# Binder side chains at a hydrophobic face of V-type ATP synthase subunit F

The binder covered a largely hydrophobic surface formed by strands, helices and adjoining loops of its target, V-type ATP synthase subunit F from unclassified Bacillota. All structures and effects on binding described here were computed by prediction, and none was measured.

Target sequence: MHKIAVIGDEDSILGFRALGVSVFPVRSGKEAETALRSAARQGYAVIYITEGYAGEIIDAITEYGRKPLPVVLTIPDFRGNRGAAMEKIRRTVEKALGADILFGKEGNA

Starting minibinder, 75 residues: SDKLVVERDVERFTKDGKLVVVLITTVTLGDLVLTNRKEATIDLKKKRVEQKMRVVARRGGKTVTLTSRRTFPLN

The predicted pose of the binder on its target:
Amino acid sequence: MHKIAVIGDEDSILGFRALGVSVFPVRSGKEAETALRSAARQGYAVIYITEGYAGEIIDAITEYGRKPLPVVLTIPDFRGNRGAAMEKIRRTVEKALGADILFGKEGNA
Amino acid sequence: SDKLVVERDVERFTKDGKLVVVLITTVTLGDLVLTNRKEATIDLKKKRVEQKMRVVARRGGKTVTLTSRRTFPLN
């Protein structure tokens, strides 16, 4: 029953253990990428990665964004601002600006 | 067996001359619910982005909450 995994520094992800979610503590970007690829091979459907490590392995995360599964999502670090923010914010800006130019109706939610 | 549901919602609007984009992803598996809310406020004049992110994960009476806020250039 491998549905949801959380990857990140121990301090940030410890609390998820109390919810019965599979947690994978890592200490480097290299370990985070290995854990991401391992969780994907094990059939986890949703994989959360803390911001700091997500920024270090953005290319690997982007690779999975082209597939329906796994869904890879970024979560805050415990400290809230660790590491370079190689977030998906560029895609957010591009999507917002492109949608406004192309259709003008993307804000129907 | 519990069904895994992933729901996504995107809202876009302008406030005080800035573009605001809100991305909400909700993951549900049985009684476990995780909501990831990312809000980006884009100031095109100053070429800066303010990002707020909040994750709330709940199961039964237990809750985990993580938040972050950052500001960075739009380059």

In the starting model, the binder's sheet lay across target Ile4, Phe16, Leu19, Tyr48 and the stretch from Leu73 to Pro76. Binder Ser68 and Arg70 made polar contacts with target Glu51.

## V55I

V55I moved predicted binding upward. On the binder's fourth strand, Val55 had touched target Ile75 and Pro76, whereas isoleucine kept Ile75 and reached Phe16 and Tyr48. Its extra carbon probably filled space beside these aromatic rings. The edit was carried forward.

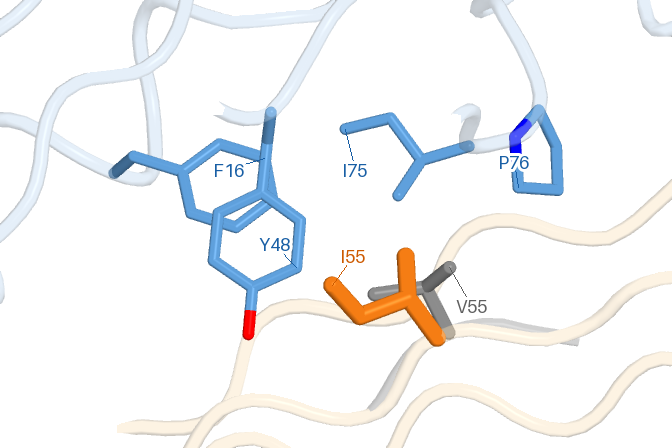
V55I beside target Phe16, Tyr48, Ile75 and Pro76, with the old side chain gray, the new one orange and target residues blue. The close-ups each come from a single predicted structure, whose polar contacts are dashed; the discussion ignores those that don't recur across predictions.

## V21W

With V21W, the binder was predicted to hold the target more firmly. This second-strand position exchanged a contact with target Leu97 for one with Phe103, while binder Phe72 and Pro73 gained contacts with target Glu94 and Arg90. Either aromatic packing or those accompanying adjustments could have helped. Trp21 was retained.

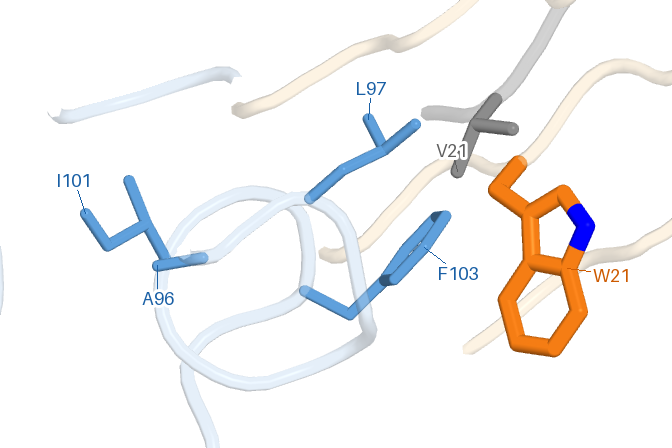
V21W with target Ala96, Leu97, Ile101 and Phe103.

## M53S

The predicted effect of M53S on binding was neutral. Met53, on the fourth strand, had rested against target Glu51, Thr74, Ile75 and Pro76. Serine kept Pro76 and hydrogen-bonded to Glu51, while binder Lys38 formed polar contacts with Glu51 and Thr74. These apparently offset the lost packing, and the best design so far kept methionine.

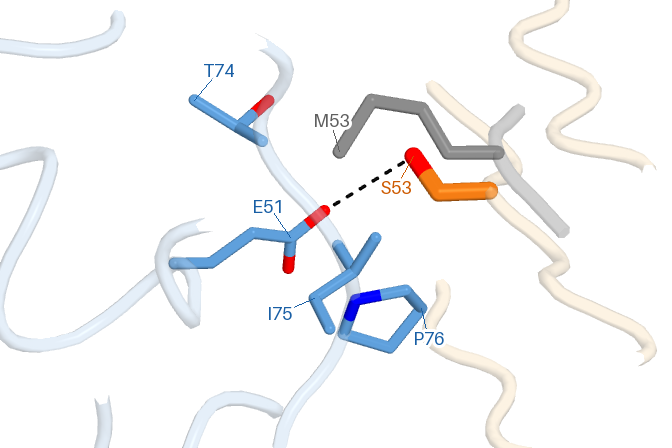
M53S with target Glu51, Thr74, Ile75 and Pro76.

## L34E

For the L34E candidate, modelled binding showed a large loss relative to the best design so far. Leu34, on the third strand, had lain against target Phe16 and Tyr48. Glutamate hydrogen-bonded to Tyr48 but lost Phe16, and that bond probably could not repay the cost of burying a charge. Leucine stayed.

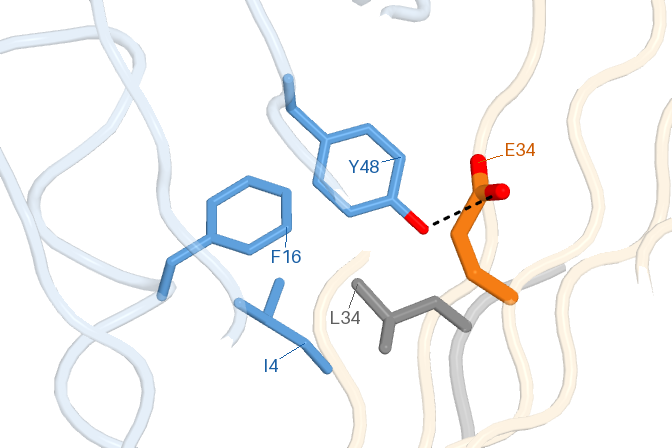
L34E with target Ile4, Phe16 and Tyr48.

## I42L/K62L/F72H

I42L/K62L/F72H moved predicted binding downward and was discarded. Binder position 42 made no lasting contact in either form, and Leu62 added target Leu19 to an existing contact with Ala18. On the fifth strand, Phe72 had touched target Arg90, Val93 and Glu94, but the more polar histidine reached only Ile89. That may explain the decline, although no edit was isolated.

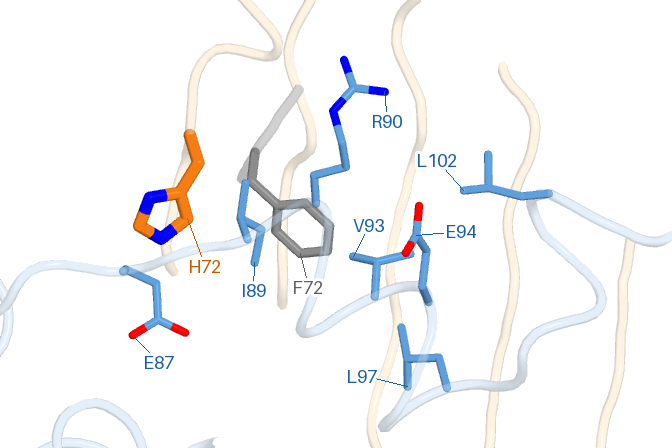
F72H with target Ile89, Arg90, Val93 and Glu94.

## L4K/R69K/L74E

With L4K/R69K/L74E, the binder was expected to hold the target far less firmly, and the edits were dropped. Its loop residues Leu4 and Leu74 had contacted target Ile4 and grazed Glu94, respectively, while Arg69 had no steady partner. Charge beside Ile4 or repulsion from Glu94 might have been responsible, but the candidate could not be placed reliably enough to tell.

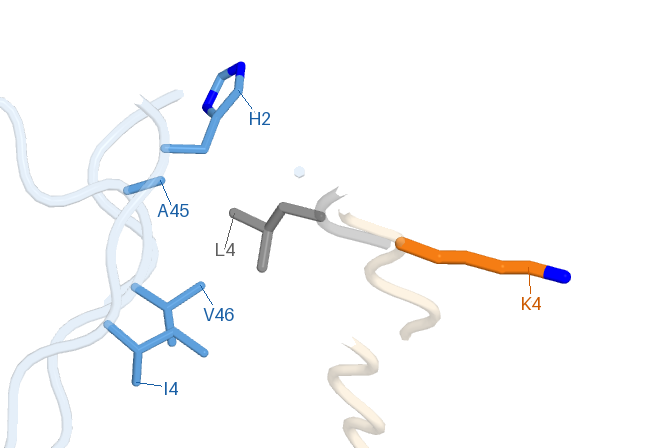
L4K laid onto the earlier design's pose, with target His2, Ile4, Ala45 and Val46.

## L23G/K38A/L66F

The prediction for L23G/K38A/L66F was strongly unfavorable, and none of the edits was kept. Ala38 lost the lysine's contact with target Thr74. Phe66 touched target Phe16 and Pro76 as leucine had, but the binder shifted and its Ser68 lost the hydrogen bond to Glu51. Position 23 had no regular target contact, though glycine may have weakened the second strand. These contributions could not be separated.

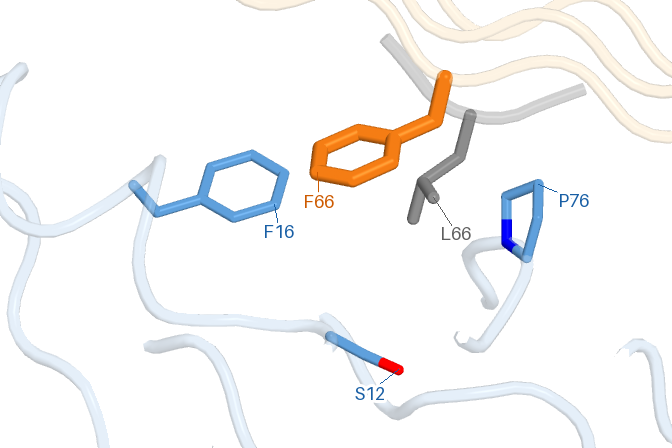
L66F with target Ser12, Phe16 and Pro76.

## A40L/M53I/I55V

Computed binding for A40L/M53I/I55V fell far below that of the best design so far, which remained in place. The binder moved, and its Leu40 reached target Thr92. However, Ile53 lacked methionine's contacts with Thr74 and Ile75, and Val55 withdrew from Phe16 and Tyr48. Undoing V55I probably accounted for part of the loss.

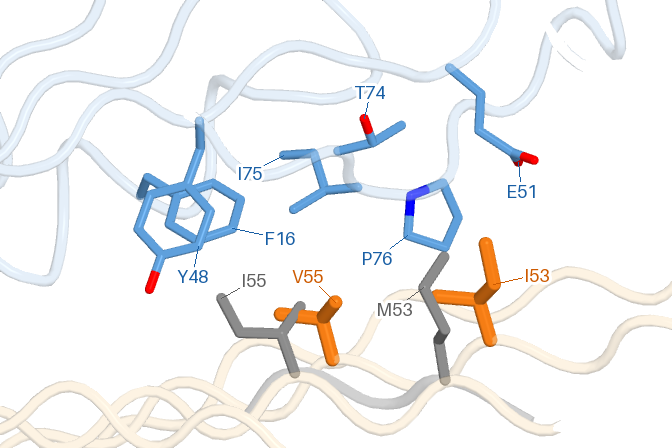
M53I and I55V with target Phe16, Tyr48, Glu51, Thr74, Ile75 and Pro76.

## N36L/M53S/F72A

N36L/M53S/F72A raised predicted binding, and all three edits were carried forward. On the third strand, Leu36 traded asparagine's hydrogen bond to the target Thr74 backbone for packing against Leu73 and Ile75, while binder Lys38 now hydrogen-bonded to Thr74. Ser53 bonded to target Glu51, and Ala72 gave up phenylalanine's contacts. Since M53S alone had been neutral, Leu36 was a plausible but unisolated source of the gain.

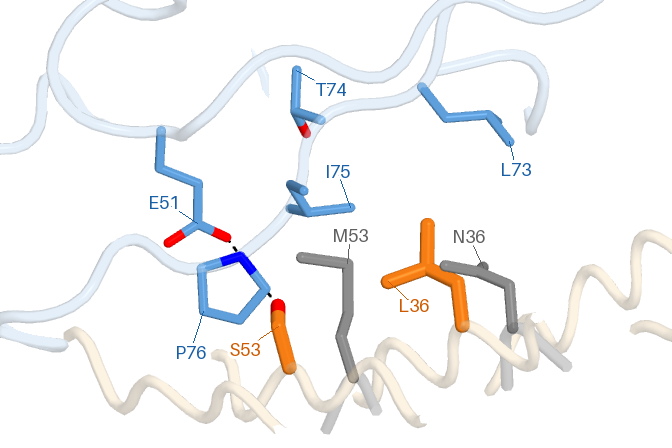
M53S and N36L with target Glu51, Leu73, Thr74, Ile75 and Pro76.

## Q51M

With Q51M, the binder was predicted to hold the target about as firmly as before. Its fourth-strand Gln51 had only brushed target Glu51, whereas methionine reached Phe103. The added hydrophobic contact brought no evident benefit, and the edit was left out.

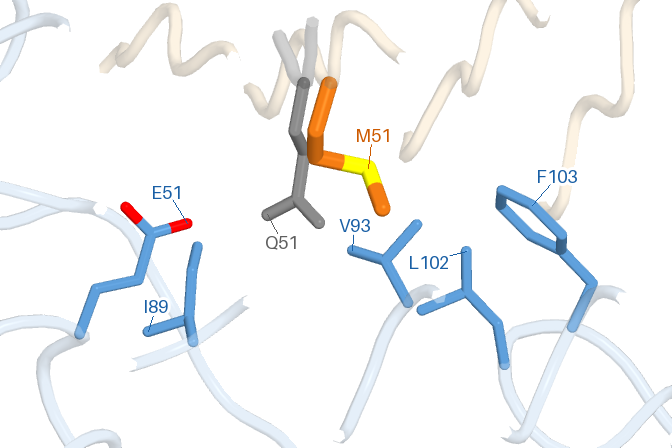
Q51M with target Glu51, Ile89, Val93 and Phe103.

## V49A/R59Y/S68T

V49A/R59Y/S68T was modelled as strongly unfavorable and was set aside. Ala49 made only glancing contacts where valine had made no steady ones. Tyr59 stayed against target Leu19 but lost arginine's hydrogen bond to its backbone, and Thr68 lost serine's bond to Glu51 and contact with Gly80. Losing polar anchors may have caused both the decline and an accompanying shift of the binder.

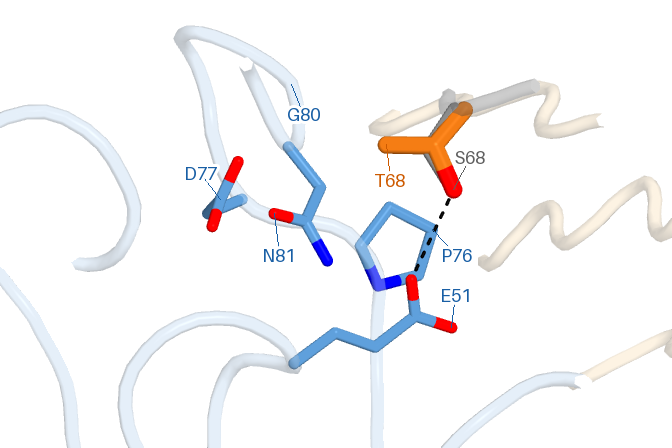
S68T with target Glu51, Pro76 and Gly80.

## R8H/V64F/R69S

For R8H/V64F/R69S, the result was a loss of predicted binding, and the edits were not adopted. His8 lost arginine's contacts with target Gly107 and Asn108, while Ser69 gave up only marginal ones. On the fifth strand, Phe64 kept target Gly15 and Phe16 but lost Leu19. The binder also shifted and lost its Ser53 bond to Glu51, possibly because the ring was too bulky.

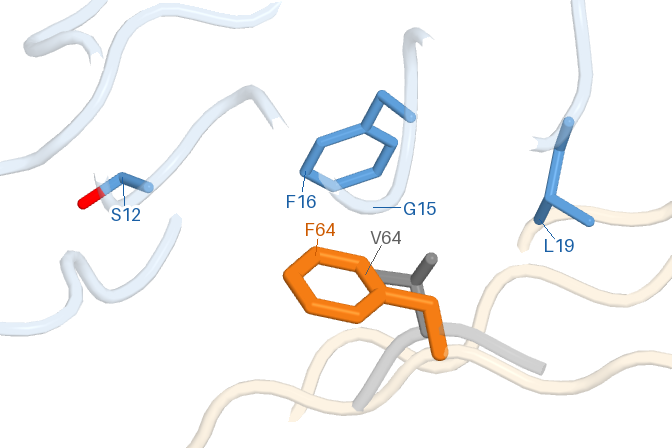
V64F with target Ser12, Gly15, Phe16 and Leu19.

## I55F

I55F left predicted binding essentially level. Phenylalanine kept target Tyr48 and Ile75 and exchanged Pro76 for Phe16, while binder Leu34 lost its own contact with Phe16. The ring seemed merely to redistribute the packing, and isoleucine was retained.

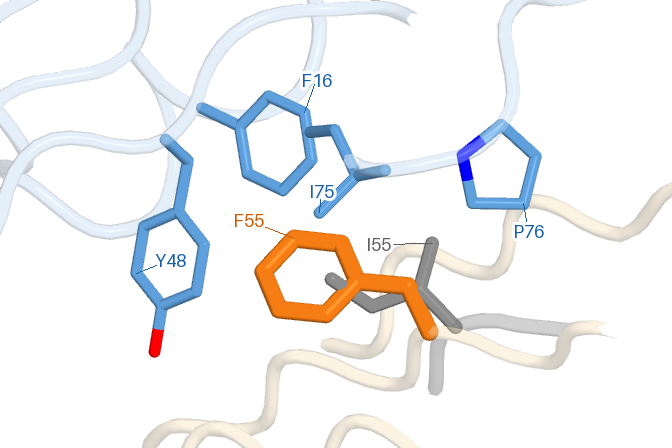
I55F with target Phe16, Tyr48, Ile75 and Pro76.

## L44Y

With L44Y, the binder's modelled hold on the target was about the same. Neither side chain at this loop position engaged the target consistently, which probably explained the indifference. Leucine remained.

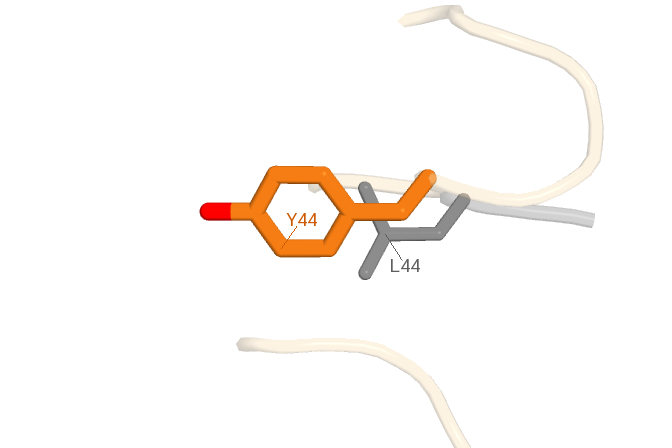
L44Y with the old binder laid onto the new pose and no target residue near enough to draw.

## W21V

The reversion W21V was neutral in its predicted effect, so tryptophan stayed. Valine touched target Ala96 and Leu97 in place of Phe103. Tryptophan's earlier advantage may therefore have depended on its surroundings, which had since changed through N36L/M53S/F72A.

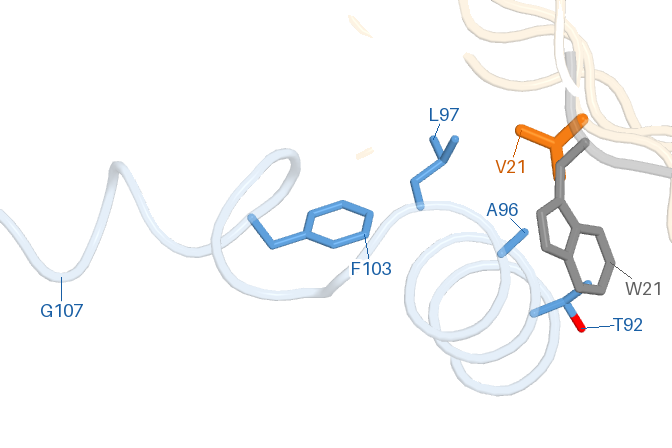
W21V with target Ala96, Leu97 and Phe103.

## L23S

Computed binding for L23S was on a par with the best design so far, and the edit was not kept. On the second strand, leucine had skimmed target Gly107, and serine skimmed Leu97. Although the binder shifted, this side chain appeared to contribute little.

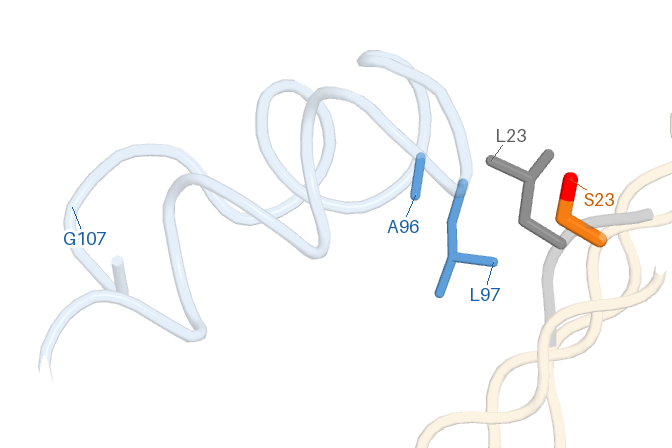
L23S with target Ala96, Leu97 and Gly107.

## The resulting design and the target's preferences

The best design overall was V21W/N36L/M53S/I55, where Ile55 came from V55I, together with F72A. It had a confidently modelled interface and far better predicted binding than the start.

Final sequence: SDKLVVERDVERFTKDGKLVWVLITTVTLGDLVLTLRKEATIDLKKKRVEQKSRIVARRGGKTVTLTSRRTAPLN

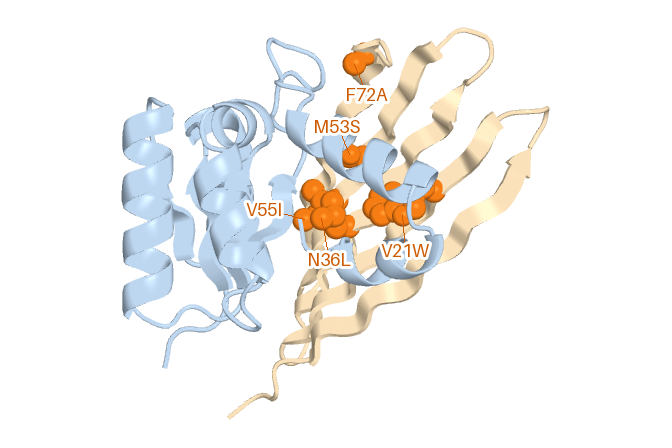
The final complex, with the target pale blue, the binder pale orange and side chains that differ from the start as orange spheres.

The predictions favored a hydrophobic center, with binder Leu34 against target Phe16 and Tyr48, and Leu36 against Leu73 and Ile75. Position 55 did best with a side chain large enough to reach Tyr48, either isoleucine or phenylalanine. Tryptophan at position 21 helped in only one of two backgrounds.

Around that center, the favored design paired binder Lys38 with target Thr74, Arg59 with the Leu19 backbone, and Ser53, Ser68 and Arg70 with Glu51. The clearest thing to avoid was a negative charge at position 34. Combined edits suggested, less certainly, keeping Leu4 hydrophobic, preserving the polar anchors and avoiding larger rings at positions 64 and 66.